# Side-chain swaps in a minibinder against 2'-5' RNA ligase

Target, 2'-5' RNA ligase: MRTILLFLNNMFISEIEDIRQKHDPLFGLISPHITIVFPFESSISNDELKLHIINVSKPIQNIEIEFTNQITSEREYLFLRVEKGKEQIEELHNILYTGPLLQFLKEDIPYIPHVTVGRKESAELAAEVVKEIPSFHGKLNCVIDRISVERIGENGESIIEFEVPFLKS

Starting minibinder: MSLKELSEEEREEFLENAMEMVEFGDYRVFALALKAFSPEEREEILKEVEEIFKKYKPSIDFEEVKKIVKKML

Computed backbone of the complex, before any changes:
């Protein structure tokens, strides 16, 4: 099973990780990230997948993003939503779900660019926990410079199969 | 966590959470939650969640979900 991700590589990761340590069952298995293509099972080779990603990402430059300064809840999940750069991430999501990946698109679910920072036992508990998390101080921004394809290891850990950097001109 | 630590209400809540994990493609989180249970309990939970998806969300291929999740168990 593979997933396509945008990893955060910036200085505010420790603030996010403090929240994830308390509330995210994936803490320690995968770094903070934006999911761009949801988990899928297929016989598509890594070479075919890599060529698809290279082809659709050719016109795309590095994405400057800024998150909201407040955690929100959606159902059982705790999210940190993208505020600046979300349209660019949405475009990337849509163009990736073409060709060999089109079959995996879930059209009845709107895509909202975000980092998952937790999951609780109920939507009610998630909403309660969010009320107790203070807004972040300062600017939560980073630059996304590559697309990462992961495989889930035997112990649930994230294993990077390959990465595709955005092309700079 | 073990099954004997869950009330009937807590069990229902776990099943609702499992449904949402599957709906959002959080198969890793679902597998981690299942690892807290015995193999027999895991099969019981998978069967109950499958029946719910067949009735309310038949567009989701739960046989494929089971394959993916079981690879992580």

All structures and binding changes described here were predicted by computation, not observed in experiments.

## E13Q+Y27H

The first variant altered binder E13 in helix 1 and Y27 in helix 2. Neither had assignable contacts, because the starting design lacked a reliable pose. The pair was predicted to impair binding. The variant had no dependable pose either, leaving no structural explanation, and the starting design remained the incumbent.

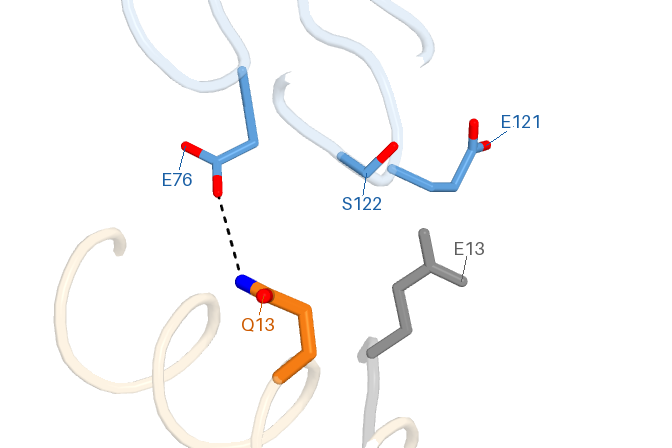
E13Q near target E76, E121 and S122, with the old side chain gray, the new one orange and target residues blue. Only one of the repeated predictions is pictured each time, with dashes for its possible hydrogen bonds; the discussion ignores those that don't recur across predictions.

## E13R+R28Y

Binder E13 became arginine, while R28 in helix 2 became tyrosine; the partners of both were unknown. These swaps were computed to be unfavorable and were dropped. Docking remained too uncertain to suggest why.

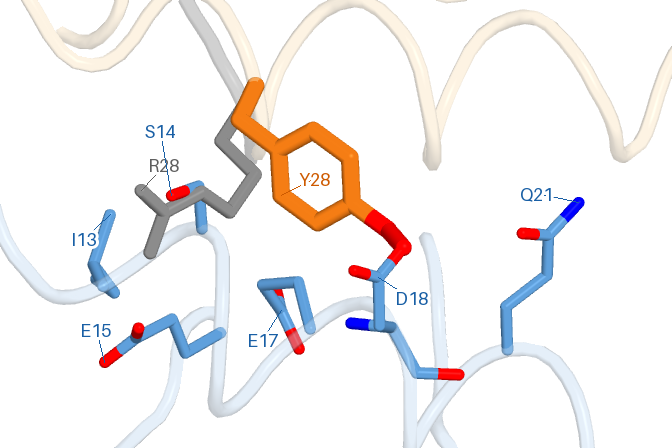
R28Y near target I13, E17 and Q21, with the old binder laid onto the new pose.

## G25Q

Binder G25, in the loop between helices 1 and 2, likewise had no established contacts. Glutamine here was predicted to improve binding greatly, and the variant became the incumbent. A credible pose emerged, with Q25 against target F38, K106 and I109. The added side chain probably supplied packing surface, and replacing glycine may also have stiffened the loop.

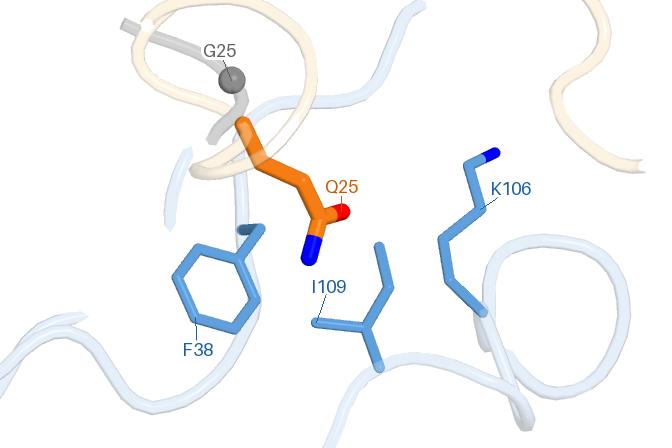
G25Q with target F38, K106 and I109.

## E20D+E23Y

Both of these helix 1 glutamates formed salt bridges with target R75, and binder E20 also lay against the like-charged target E76. The swaps were computed to be strongly favorable and were carried forward. D20 retained both the bridge and the repulsive neighbor, while Y23 packed on target I109. Binder I60 also reached that isoleucine as Q25 left it. Covering a hydrophobic side chain may have been worth more than a second bridge to R75, although neither swap was tested alone.

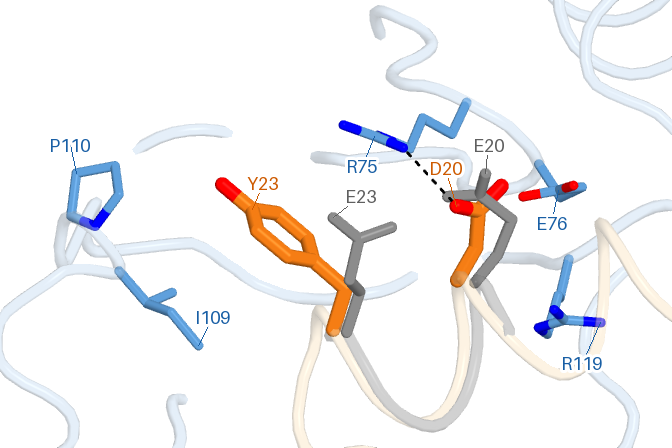
E20D+E23Y with target R75, E76 and I109.

## N17L+R28N+K35R+S59G

All four original binder residues made polar contacts. N17 in helix 1 hydrogen-bonded to target R119 and the E121 backbone, K35 in helix 2 to the target E154 backbone, and loop residue S59 to target D108. R28 formed a salt bridge with target E150 and packed on L26, I30, I152 and G156. The combination was predicted to impair binding severely and was discarded. No reliable pose survived. Asparagine lacks the reach and charge of R28, a plausible cause, but the other swaps could have contributed.

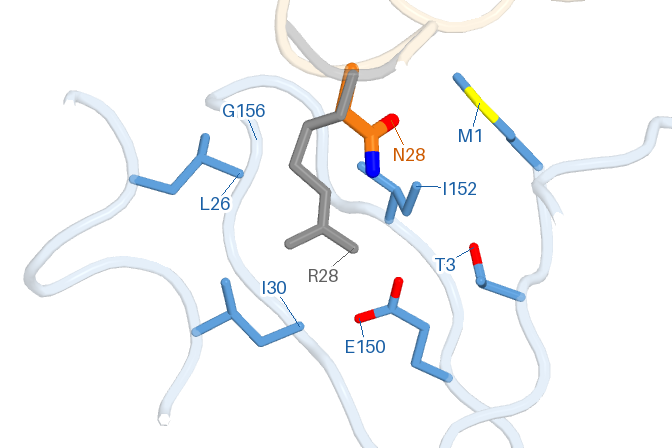
R28N near target L26, E150 and I152, with the variant laid onto the earlier design's pose.

## R28H+K57R

This variant changed binder R28, the partner of target E150, along with loop residue K57, which only grazed target D108. It was computed to be highly unfavorable, and the incumbent stood. The pose again became uncertain. Since K57R was conservative and peripheral, suspicion fell on histidine, which is shorter than arginine and mostly uncharged.

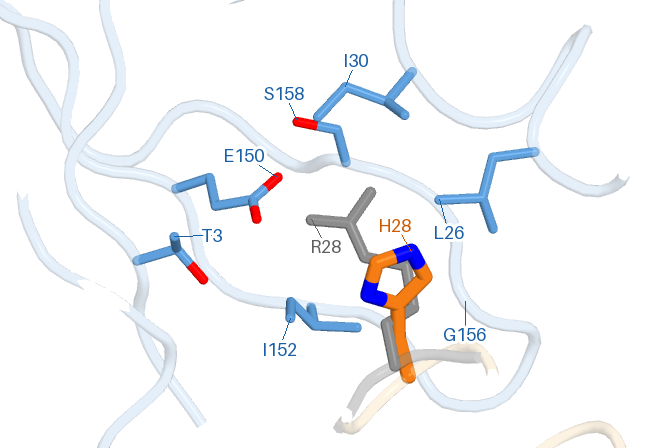
R28H near target L26, E150 and I152, with the variant laid onto the earlier design's pose.

## F24E+Y27R

Binder F24, in helix 1, nestled against target E74, R75, Y77 and F79, while Y27 rested on target P39. Exchanging both rings for charged side chains was predicted to impair binding sharply, and the swaps were rejected. The variant could not be placed with confidence. Glutamate probably suited an aromatic patch beside target E74 poorly, though lost packing on the proline may also have mattered.

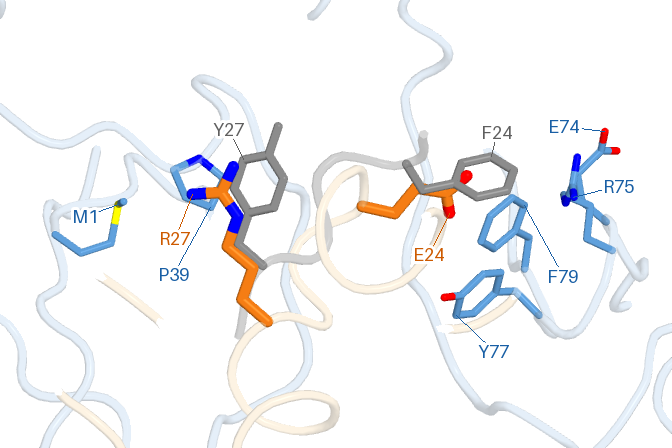
F24E+Y27R with target P39, E74, R75, Y77 and F79.

## V29S+E44Q

Binder V29 in helix 2 packed on target L26, whereas E44 in helix 3 had no persistent target contact. The pair was predicted to improve binding and gave a new incumbent. S29 only brushed target L26 and R119, and Q44 stayed clear. Binder N17 gained hydrogen bonds involving target E76 and the K120 backbone, while losing a backbone bond to R119. A smaller residue at 29 may have let helix 1 settle differently, but an effect of removing the E44 charge could not be excluded.

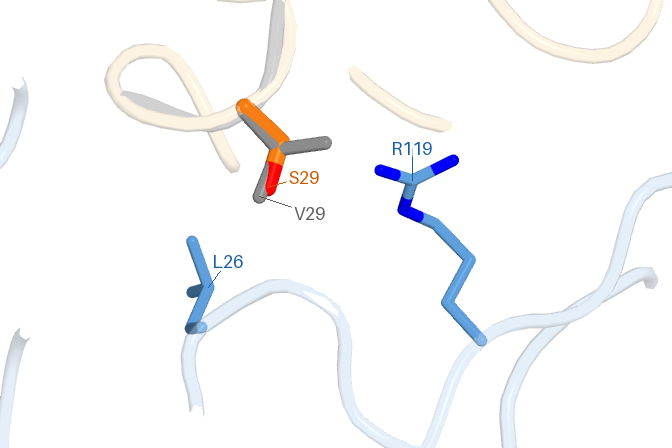
V29S with target L26 and R119.

## L32D

Binder L32 in helix 2 lay against target N155 and G156. Aspartate was computed to be unfavorable and was not kept. D32 made no lasting contact, and binder N17 lost several hydrogen bonds, despite new contacts from binder S59 and E64. A short, charged side chain probably could not replace leucine's nonpolar packing.

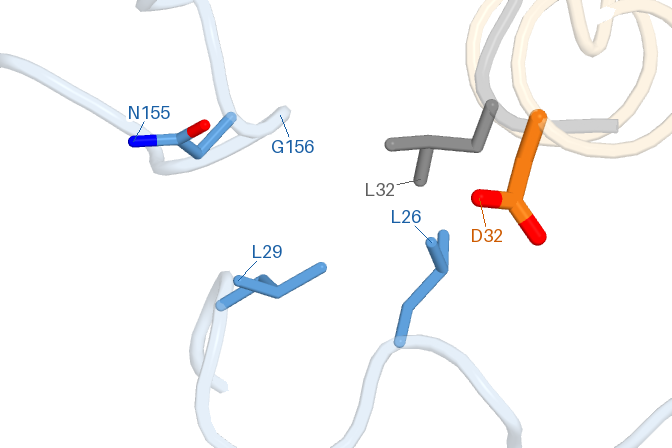
L32D with target L26, L29, N155 and G156.

## D20S+Y23I+I68L+M72L

In binder helix 1, D20 bridged to target R75 beside E76, and Y23 packed on target R75 and I109. In helix 4, I68 touched target M1 and F40, and M72 touched target M1 and I152. Together the swaps were predicted to improve binding, and all four entered the incumbent.

S20 hydrogen-bonded to target E76, while I23 kept only faint contacts, so the tyrosine was evidently dispensable in this setting. L68 added target E41 to its partners, and L72 preserved those of methionine. Turning repulsion from E76 into a hydrogen bond was a plausible benefit, but no swap was isolated.

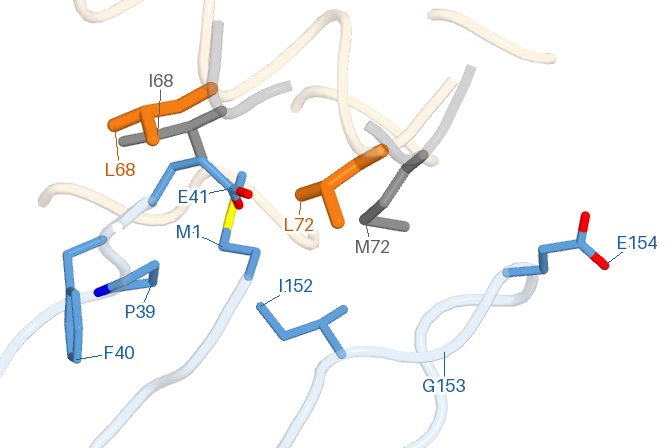
I68L+M72L with target M1, F40, E41 and I152.

## E16K+K71L

Binder E16 in helix 1 skimmed target E76, and K71 in helix 4 packed on target E41. The swaps were computed to be roughly neutral, so the incumbent stayed. K16 remained marginal and formed no salt bridge, while L71 touched target M1 as well as E41. Neither position appeared to depend much on charge.

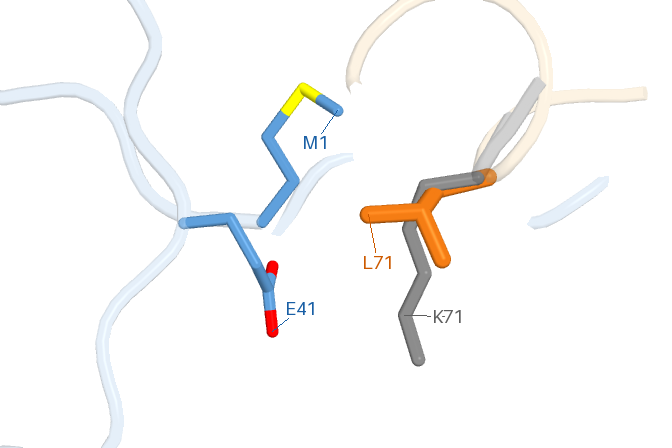
K71L with target M1 and E41.

## E16N+R28L+E64R+L68V

Binder E16 and helix 4 residue E64 lightly touched target E76 and K106, respectively. Binder L68 packed on target M1, F40 and E41, and R28 bonded to target E150 and the G156 backbone. A large impairment of binding was predicted, and the set was abandoned. No trustworthy pose remained. Leucine could make neither polar interaction of R28, the likeliest explanation, although the smaller valine may also have loosened helix 4.

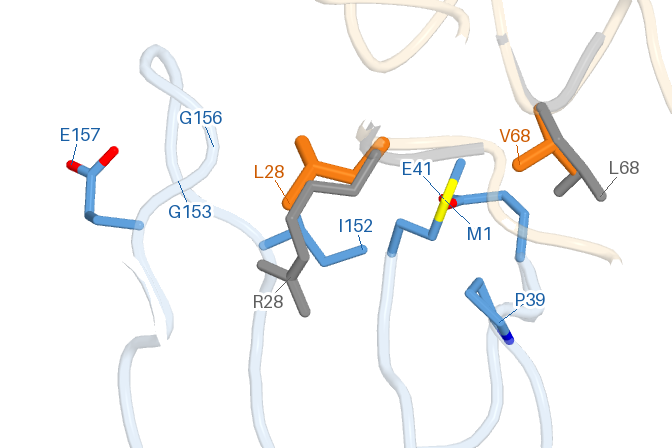
R28L+L68V near target M1, E41, I152 and G156, with the variant laid onto the earlier design's pose.

## N17M

Binder N17 made a backbone hydrogen bond with target E76 and further bonds to R119 and the backbones of K120 and E121. Methionine was predicted to leave binding essentially unchanged and was not adopted. M17 kept the E76 bond and packed on target E76 and R119, apparently offsetting the lost hydrogen bonds.

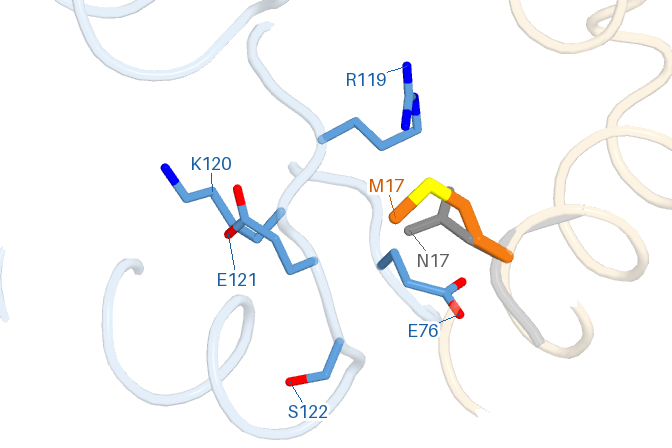
N17M with target E76, R119, K120 and E121.

## S29R+K71N

Binder S29 made glancing contact with target L26 and R119, and K71 lay on target E41. This variant was computed to be unfavorable and was set aside. R29 formed a salt bridge with target D24 and packed on L26, T116 and R119, while N71 scarcely reached target M1 and E41. Binder N17 lost its bonds to target E76 and K120, and L32 left target G156. The bulky arginine may have displaced these contacts, though weaker packing at 71 could have shared the blame.

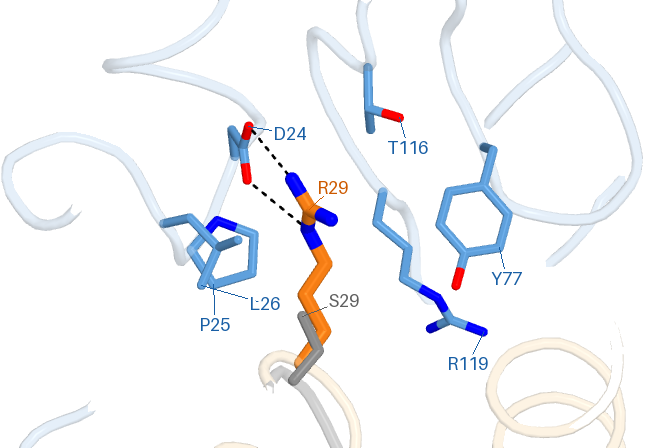
S29R with target D24, L26, T116 and R119.

## Q25N+D26L+Y27M+L32H

Binder Q25, Y27 and L32 packed on target F38, P39 and G156, respectively, and loop residue D26 hydrogen-bonded to target Y77. Replacing all four was predicted to impair binding heavily, and the incumbent was retained. The pose became unreliable. Leucine could not preserve the Y77 bond, but with three packing residues also altered, no single cause could be assigned.

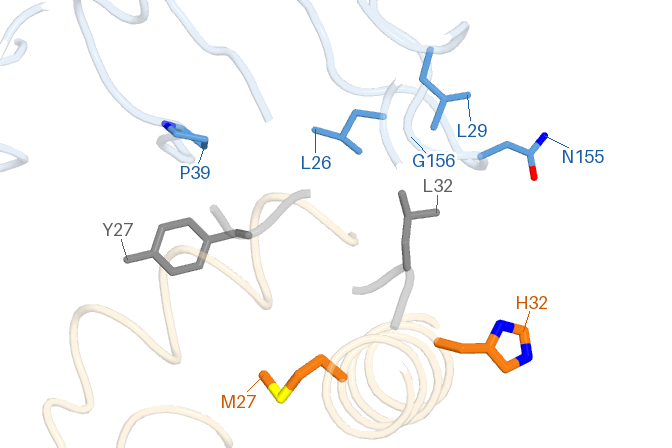
Y27M+L32H near target P39, N155 and G156, with the variant laid onto the earlier design's pose.

## The final design and what the target favors

The best design came from D20S+Y23I+I68L+M72L and also carried G25Q, V29S and E44Q. It had a confidently modelled interface and was predicted to bind far better than the start.

Final minibinder: MSLKELSEEEREEFLENAMSMVIFQDYRSFALALKAFSPEEREQILKEVEEIFKKYKPSIDFEEVKKLVKKLL

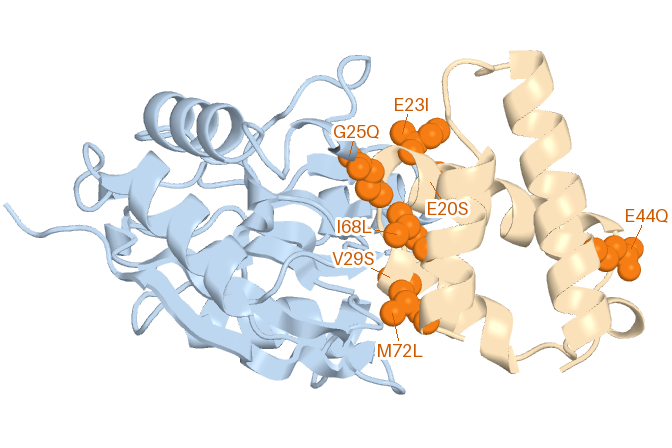
The final complex, with the target pale blue, the binder pale orange and side chains that differ from the start shown as orange spheres.

The predictions favored glutamine over glycine at binder position 25, against target F38, and leucine over aspartate at 32, against target G156. Both findings rested on single swaps. Arginine at 28 appeared central, combining packing with bonds to target E150 and G156; every replacement was unfavorable, though each came with other swaps.

Grouped swaps also supported aromatic residues at binder positions 24 and 27, facing target Y77, F79 and P39, and a hydrogen-bonding aspartate at 26. They favored small polar residues at 20 and 29, and leucines at 68 and 72 around target M1. Position 17 accepted either asparagine or methionine, and 16 and 71 tolerated some change.

The predictions argued against shortening or neutralizing binder R28, placing charge at 24, 27 or 32, and crowding position 29, even for the sake of a new salt bridge.